Side-chain substitutions in a nanobody against HmuV

The target is the hemin import ATP-binding protein HmuV from Sodalis glossinidius: MSDALLHADNLHYRAGGRTLIEGVSLTLAPGEMVALIGPNGAGKSTLLRLLSGYLDPIQGQCRLQGRELAVWTAAQLARRRAVMAQQGSVAFSFRVSEVVAMARAPWSGTPATTVLAEVMTLTGCEMLASREFRRLSGGEQQRVRLAMALAQLWQQDGPEGWLFLDEPTSALDLYHQQALLRLLYQLTRAGKLAVCCILHDVNLAALWADRILLLQQGRLAASGTPAEVLTEVQLRACYQADLRVQTQQEDGVPQIYLRR

The starting binder is a nanobody: QVQLQESGGGLVQPGGSLRLSCAASGGTFNTVLESWVRQAPGEGREWVSSIEADTGDTFYADSVKGRFTIARDNVKNTLYLLMDSLKSDDTAVYYCAKIYENEYFELEVHWGQGTQVTVSS

Co-folded model of the target and the binder:
Amino acid sequence: MSDALLHADNLHYRAGGRTLIEGVSLTLAPGEMVALIGPNGAGKSTLLRLLSGYLDPIQGQCRLQGRELAVWTAAQLARRRAVMAQQGSVAFSFRVSEVVAMARAPWSGTPATTVLAEVMTLTGCEMLASREFRRLSGGEQQRVRLAMALAQLWQQDGPEGWLFLDEPTSALDLYHQQALLRLLYQLTRAGKLAVCCILHDVNLAALWADRILLLQQGRLAASGTPAEVLTEVQLRACYQADLRVQTQQEDGVPQIYLRR
Amino acid sequence: QVQLQESGGGLVQPGGSLRLSCAASGGTFNTVLESWVRQAPGEGREWVSSIEADTGDTFYADSVKGRFTIARDNVKNTLYLLMDSLKSDDTAVYYCAKIYENEYFELEVHWGQGTQVTVSS
């Protein structure tokens, strides 16, 4: 039971005298693609940092596979969860293959070459292997950083654990946004990887998330399927935007349209 | 800012021994592993050994298991690689590396400059 989940219970967090997260409870199970959405300043990145163990809550607790995050060592966490931040670190004079291989460090007893080849193929990075990371376009760098996160979590037949992504689509055109989200969705279908993805575009969340978490002013305003969360009433209240929600005939997915 | 400086390399005959050192100074980070990685001429980098920062658990590549020992001196903030029974195919530049989580929670590697080990008769 508890060894199959990441469970957050009544999380609170403050910084600089301000409450950033207030009373948030949620679970993330392997096999789920979860989108975290909400207006700017809602606390999305702070919540992601709490769930990944980077920040300690002032109240409540987060348990990974039945153990509080606070009792995990950094190496143990690195083997079970990976993060792909929006503003990832730069400044390497390294080749792409070297960058991806280093993500295997938590699994130092496992041959990296097989994992490296599979991960680079999945992320479309095989042609980038010999290029310097810092010379890549923003989109190419994003694919390499995804490759690193997957390599970090890669076990016998694919990634296992919890993958947290902070706005991974922000530097991508439509083709690459679609390719990224399709890949993440597909990887969760094996039932061993949980994905929690901060998405700015509500329509992308609607298309690929099994569940949506709507965060507002540090609180979880709604949680459920796209159809349950992405209603005109909820979205207007949360984003204060003039919009319509329409369900696509083909797949039953709600989509929002801003009004002119 | 973390700085890593390797030393202890050199020329040695097959069957010989060397001890590599990697002195660390500067910054504090959420360190996950400290590692030795080597690069032979014309080849990519090959992981050699690691030690977990929190537990002290050690790991070795099959090619060096039983011959190399990784160790850490927390007082001197220095990582060691004790290499015994050296072979000609151990010839490489040896780098120490500190693997840590950066301010964005992504894994990063900070590398030293490398020290040359040459095994020849």

The site on HmuV combines nonpolar residues, including Ala74, Ala75, Phe94, Met102, Ala105 and Pro106, with the basic side chains of Arg79, Arg81 and Arg145. The nanobody meets it with its three binding loops, CDR1, CDR2 and CDR3, and part of its framework. Numbering is sequential along each chain and follows no antibody scheme.

However plausible, all structures and binding effects here are computed, not measured. Each trial modifies the working design, meaning the best variant so far, and is compared with it.

Problem 1. What does Glu106Arg, a charge reversal in CDR3, do to the starting design?

Solution. The predicted effect is negative. Glu106 lies against target Met84 and Ala85, hydrogen-bonds to the Ala85 backbone and forms a salt bridge with target Arg145. With arginine, the binder cannot be placed reliably, plausibly because an attractive charge pair is gone. Glu106 stays.

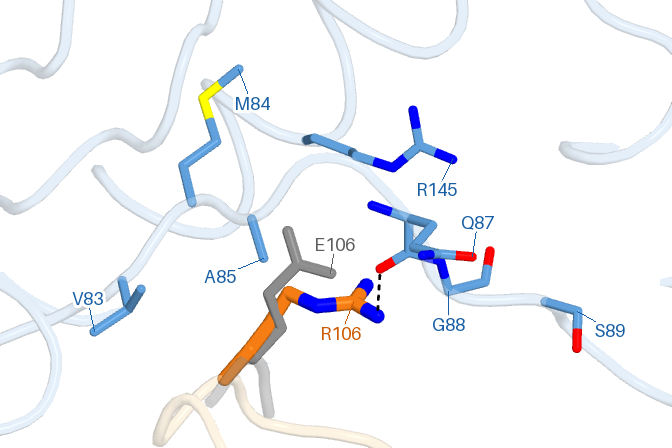
Glu106Arg is shown near target Met84, Ala85 and Arg145, with the old side chain gray, the new one orange and target residues blue. In every panel, a dashed line is a polar contact in that particular model; the discussion ignores those that don't recur across predictions.

Problem 2. How does the design respond to Glu52Asp/Thr55Ser, which trims two CDR2 side chains?

Solution. Predicted binding is essentially unchanged. Asp52 keeps the salt bridge that glutamate makes with target Arg79 but gives up contact with target Ala75. Neither threonine nor serine at 55 steadily engages HmuV. Elsewhere, binder Asn30 and Leu33 pick up target Ala74 and Ser108, respectively. The pair is not adopted.

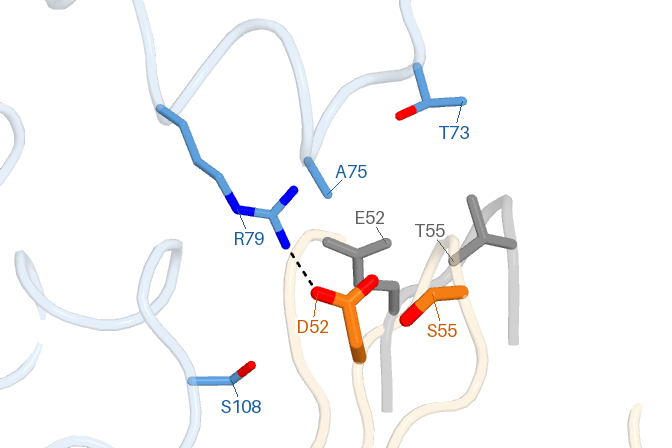
Glu52Asp/Thr55Ser is shown with target Thr73, Ala75, Arg79 and Ser108.

Problem 3. What happens with Glu52Asp/Asn102Tyr, which pairs the shorter acid with a ring in CDR3?

Solution. This variant is predicted to bind more weakly and is set aside. Glu52 ordinarily pairs with target Arg79, while Asn102 only grazes target Tyr54 and Ser89. The new complex is too uncertain to interpret. Since Asp52 is tolerated in trial 2, the tyrosine is the likelier cause.

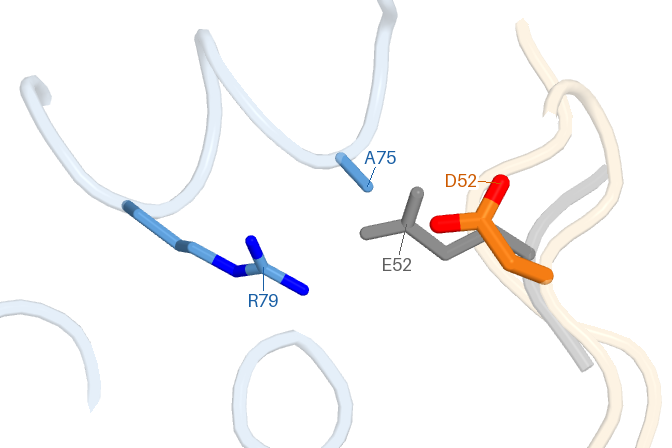
Glu52Asp is shown beside target Ala75 and Arg79.

Problem 4. How does Leu33Trp/Glu106Phe fare, with aromatic side chains in CDR1 and CDR3?

Solution. It scores below the working design, in which Leu33 rests on target Ala105 and Glu106 pairs with target Arg145. No dependable binding arrangement emerges. Crowding at 33 or loss of the acid at 106 could be responsible, and neither substitution is kept.

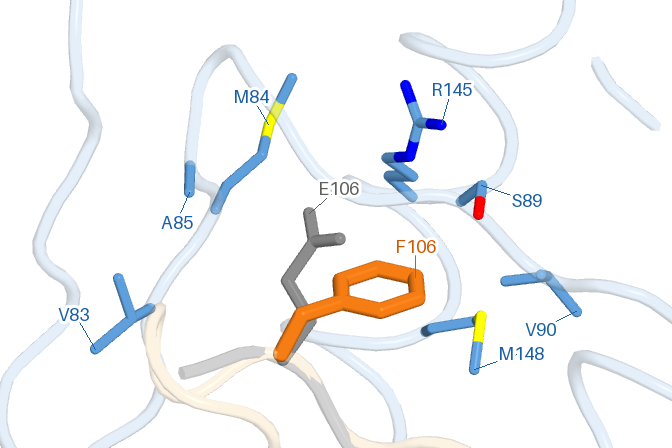
Glu106Phe is shown among target Val83, Met84, Ala85, Arg145 and Met148.

Problem 5. What is the effect of Glu106Leu alone, an uncharged replacement in CDR3?

Solution. The result is expected to be a weaker binder, and its position on HmuV is unresolved. Leucine cannot reproduce the salt bridge to target Arg145. Basic, aromatic and aliphatic replacements all remove the carboxylate, which suggests that this group is what the position needs. The starting design remains in place.

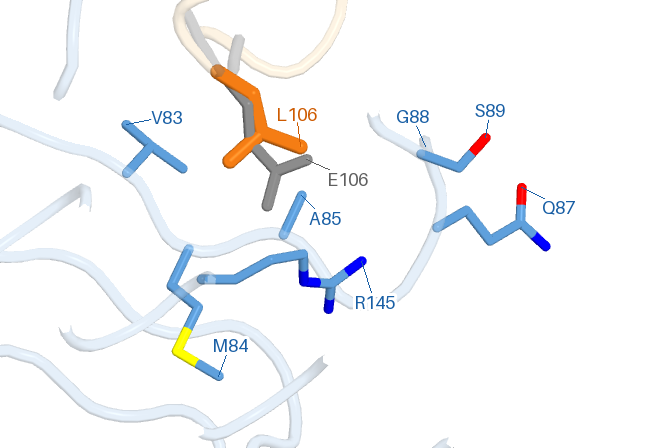
Glu106Leu is shown with target Met84, Ala85, Ser89 and Arg145.

Problem 6. What follows from Ile99Trp/Phe105Gly, which adds bulk at one CDR3 position and removes it at another?

Solution. The predicted effect is large and positive. Ile99 contacts target Ala105, whereas Trp99 covers both Ala105 and Met102 on the same helix. Gly105 largely gives up the packing of phenylalanine against target Tyr54 and Val83. Meanwhile, binder Ser50 gains a hydrogen bond to target Ser108, Glu103 a backbone hydrogen bond to target Arg49, and Glu106 contact with target Val83, although Val109 leaves target Met102.

The broad indole may cover the nonpolar helix surface better, and glycine may let the loop settle differently, but their contributions cannot be separated. Both enter the working design.

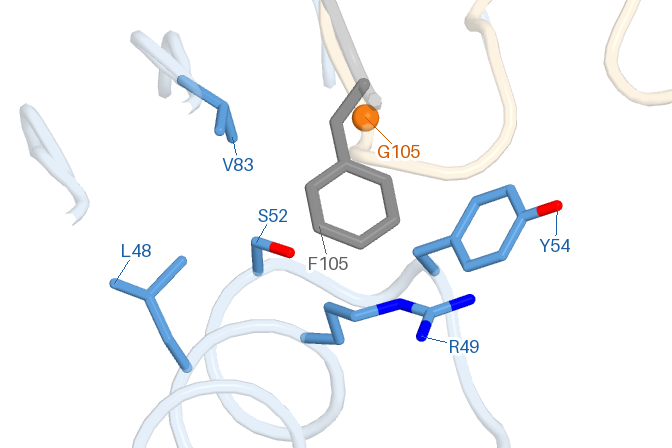
Phe105Gly is shown with target Arg49, Ser52, Tyr54 and Val83.

Problem 7. How does Asn102Lys/Leu107Trp, adding charge and bulk to CDR3, compare?

Solution. It scores far below the working design and is dropped. Asn102 scarcely meets target Tyr54, but Leu107 nestles against target Pro106 and Gln152, where tryptophan may be too large. Without a trustworthy model of this complex, the lysine cannot be cleared either.

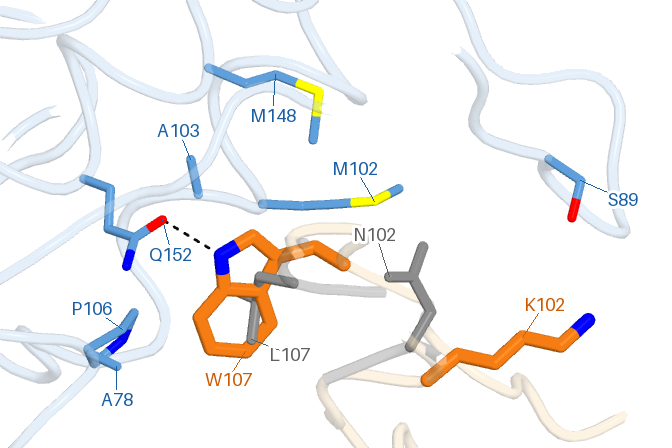
Asn102Lys/Leu107Trp is shown with target Ser89, Ala103, Pro106 and Gln152.

Problem 8. What does Asn30Arg do in CDR1?

Solution. The nanobody is predicted to bind more tightly. Asn30 merely brushes target Tyr54, while Arg30 lies against target Ala74. No salt bridge appears, so the benefit probably comes from the reach of the longer side chain. Arg30 is carried forward.

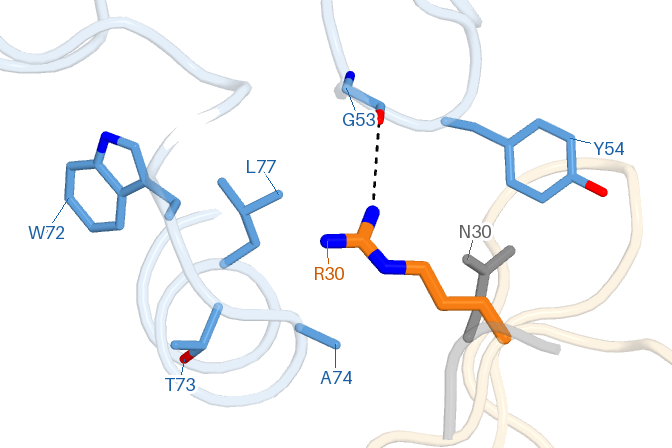
Asn30Arg is shown near target Tyr54, Trp72, Thr73 and Ala74.

Problem 9. What comes of Glu52Lys/Glu101Ile, replacing acids in CDR2 and CDR3?

Solution. The pair is computed to be highly unfavorable. Lys52 hydrogen-bonds to the backbone of target Trp107, but puts a positive charge beside target Arg79, formerly a salt-bridge partner. Ile101 loses the bridge to target Arg81 and makes only glancing contacts. Binder Asp54 now pairs with Arg79, apparently too little compensation, and Arg30 slips off target Ala74. Both glutamates stay.

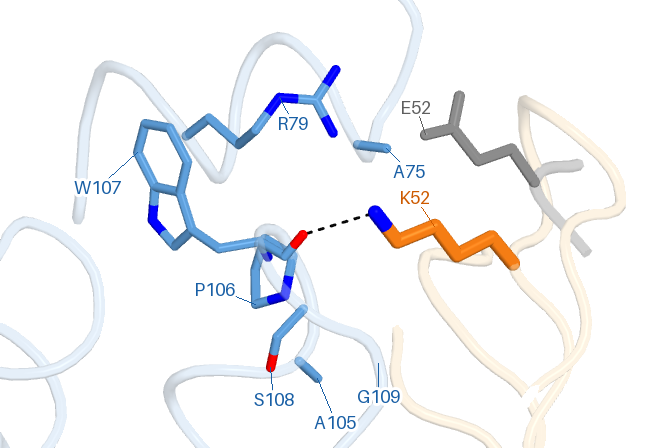
Glu52Lys is shown with target Ala75, Arg79 and Trp107.

Problem 10. How does the design take Trp99Leu/Glu101Asn, both in CDR3?

Solution. Weaker binding is predicted, so the working design stands. Leu99 touches target Ala105 and Pro106 but misses Met102, which binder Val109 picks up. Neutral Asn101 cannot keep the salt bridge to target Arg81. Either loss could account for the result.

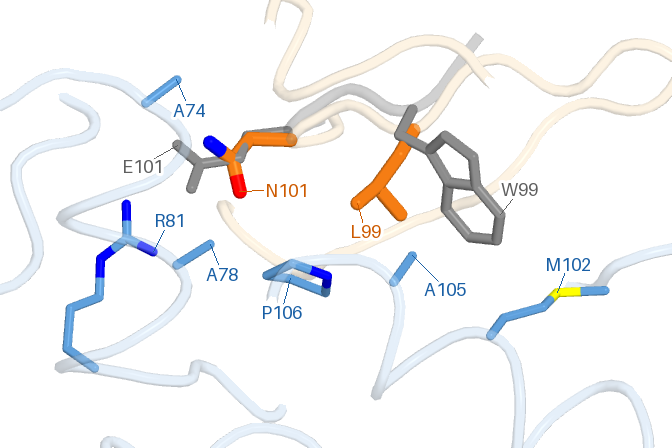
Trp99Leu/Glu101Asn is shown with target Arg81, Met102, Ala105 and Pro106.

Problem 11. What happens when Leu107Glu brings another acid into CDR3?

Solution. The predicted effect is strongly negative, and the binder has no well-defined placement. Leu107 sits against target Pro106 and Gln152, where a carboxylate would probably shed water without adequate compensation. Together with trial 7, this suggests a preference for a medium-sized nonpolar side chain. Leucine is retained.

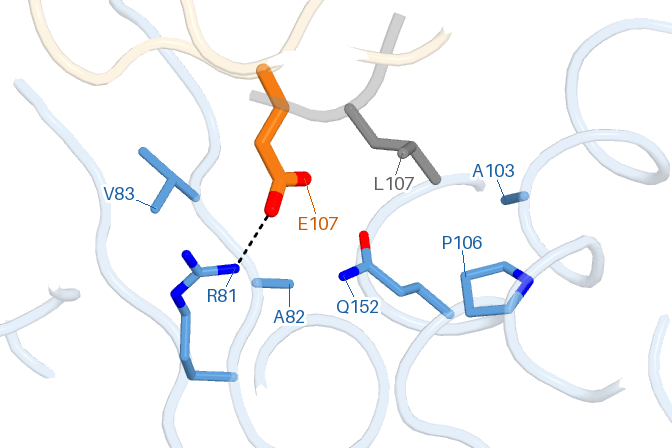
Leu107Glu is shown among target Val83, Ala103, Pro106 and Gln152.

Problem 12. What is the effect of Glu101Asp/Glu108Gln, which shortens one CDR3 acid and neutralizes another?

Solution. This variant scores above the working design and replaces it. Asp101 preserves the salt bridge to target Arg81, and Gln108, like the glutamate before it, hardly reaches target Ser89. Binder Glu103 gains contact with target Tyr54, while Glu106 loses its contact with target Met84 and its hydrogen bond to the Ala85 backbone. These mixed changes do not clearly explain the gain.

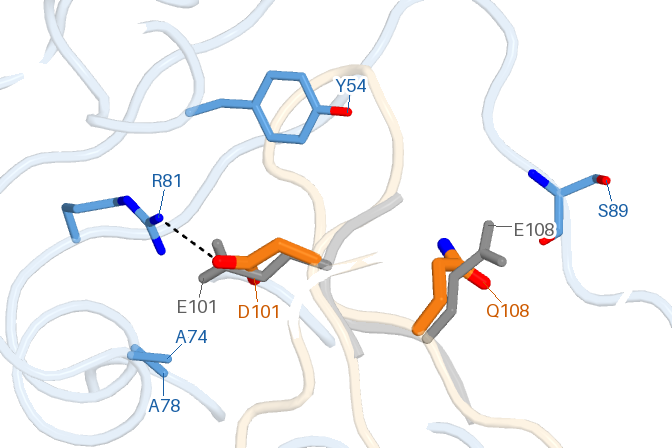
Glu101Asp/Glu108Gln is shown with target Tyr54, Arg81 and Ser89.

Problem 13. How does Arg30Lys/Glu52Asp fare, with the charges of CDR1 and CDR2 preserved?

Solution. It is expected to be a weaker binder and is not kept. By now Arg30 both contacts target Ala74 and hydrogen-bonds to the backbone of target Trp72, whereas Lys30 only skims the surface. Asp52 holds target Arg79 but again loses Ala75. Trial 2 points toward the lysine as the cause, though in a different background.

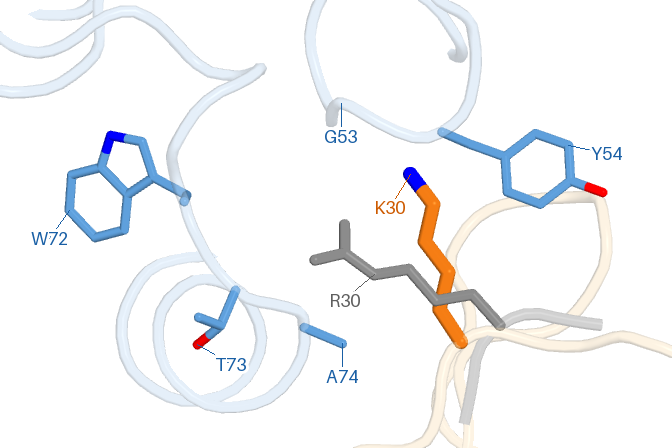
Arg30Lys is shown near target Gly53, Tyr54, Trp72 and Ala74.

Problem 14. What does Trp99Leu/Asn102Asp do in CDR3?

Solution. The variant is predicted to bind much more weakly and is discarded. Leu99 contacts target Pro106 in place of Met102 and Ala105, and binder Phe59 loses target Ser108. Residue 102 stays at the fringe of target Tyr54. Lost helix coverage is a reasonable explanation, despite a salt bridge gained between binder Arg45 and target Glu98, but the added charge may also matter.

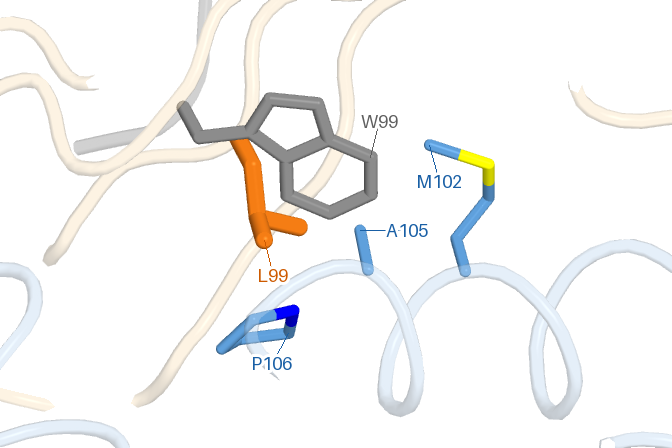
Trp99Leu is shown beside target Met102, Ala105 and Pro106.

Problem 15. What follows from Leu33Val/Trp99Arg, in CDR1 and CDR3?

Solution. The combination is computed to be very unfavorable. Leu33 and Trp99 share target Ala105, and Trp99 also covers target Met102. The variant yields no reliable complex, but a shorter side chain and a charged one plausibly suit this nonpolar patch poorly. Neither is adopted.

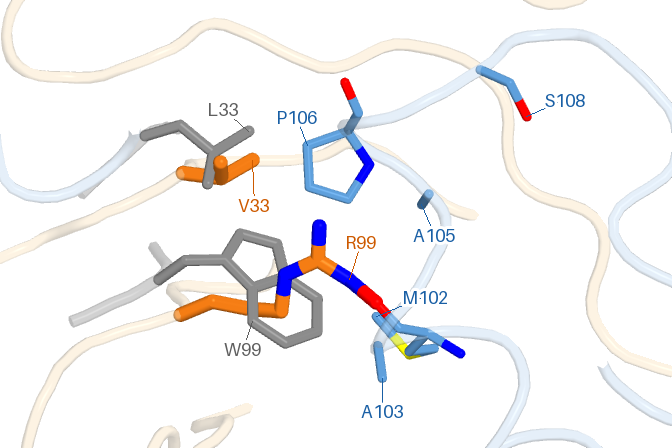
Leu33Val/Trp99Arg is shown with target Met102, Ala105, Pro106 and Ser108.

Problem 16. How does Glu52Leu/Asp101Ser compare, with neutral residues at these CDR2 and CDR3 positions?

Solution. Its predicted effect is negative. The salt bridges to target Arg79 and Arg81 give way to faint contacts, and binder Arg30 lets go of target Trp72 and Ala74. New packing of binder Val32 against target Ala78 and Pro106 seems insufficient to compensate. The acids remain.

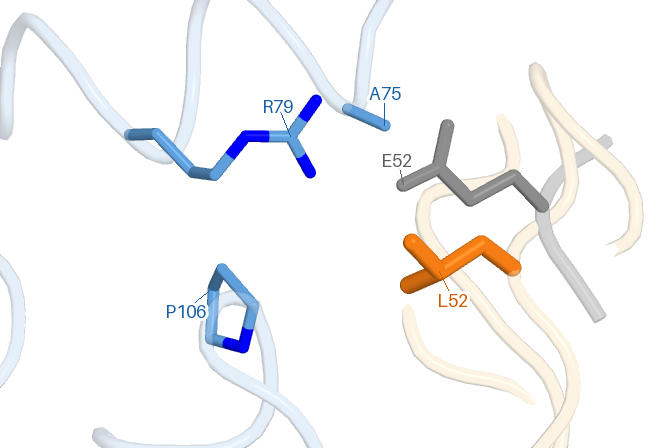
Glu52Leu is shown with target Ala75, Arg79 and Pro106.

Problem 17. What happens with Leu33Thr/Trp99Leu, which puts smaller residues in CDR1 and CDR3?

Solution. It scores far below the working design, which is retained. Thr33 loses the firm contact of leucine with target Ala105, and Leu99 reaches target Ala105 and Pro106 but not Met102. Binder Arg30 also shifts from target Trp72 and Ala74 toward Tyr54 and the like-charged Arg81. Thinner packing may therefore disturb other parts of the interface.

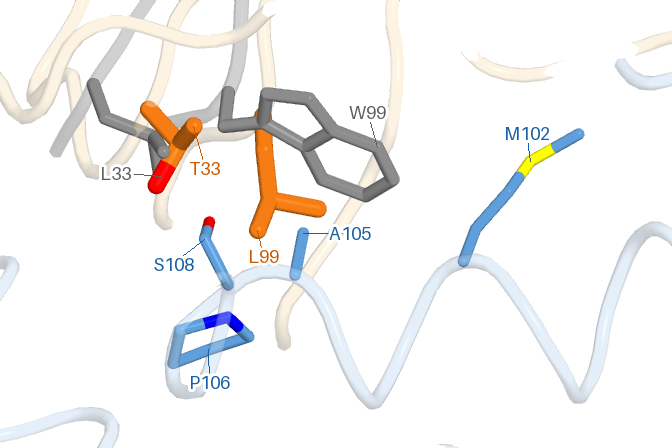
Leu33Thr/Trp99Leu is shown with target Met102, Ala105, Pro106 and Ser108.

The best design overall carries Asn30Arg/Ile99Trp/Glu101Asp/Phe105Gly/Glu108Gln. Its interface is modelled with confidence, and it is predicted to bind far more tightly than the start.

Its sequence is: QVQLQESGGGLVQPGGSLRLSCAASGGTFRTVLESWVRQAPGEGREWVSSIEADTGDTFYADSVKGRFTIARDNVKNTLYLLMDSLKSDDTAVYYCAKWYDNEYGELQVHWGQGTQVTVSS

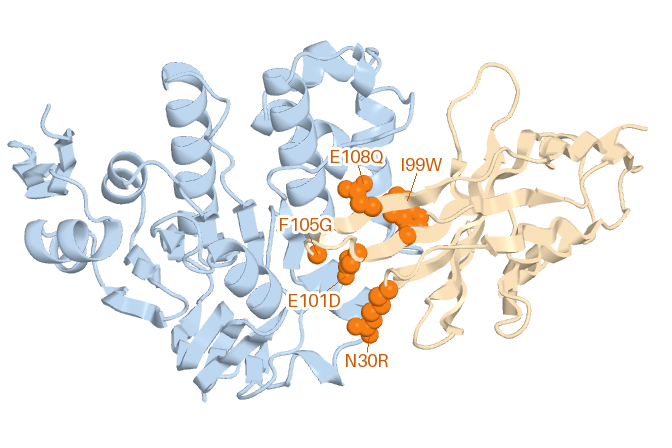
The final complex is shown with the target pale blue, the binder pale orange and the side chains that differ from the start as orange spheres.

Against this target, the predictions favor acids opposite three arginines: binder Glu52 at target Arg79, Asp101 at Arg81 and Glu106 at Arg145. The evidence is most direct for position 106, since the other two change only in combinations. They also favor nonpolar coverage of the target stretch from Met102 to Pro106, through a broad aromatic at binder position 99 and leucines at 33 and 107. Arginine suits binder position 30, where it reaches target Trp72 and Ala74. Binder Gly105 and Gln108 belong to favorable pairs, with their separate value unknown, and framework Trp47 and Trp111 supply packing that these trials leave untested.

The predictions argue against neutralizing or reversing the three acids and against placing an acid at binder position 107. Less directly, because the evidence comes from paired substitutions, they also disfavor enlarging residue 107, shrinking or charging residue 99, and replacing Leu33.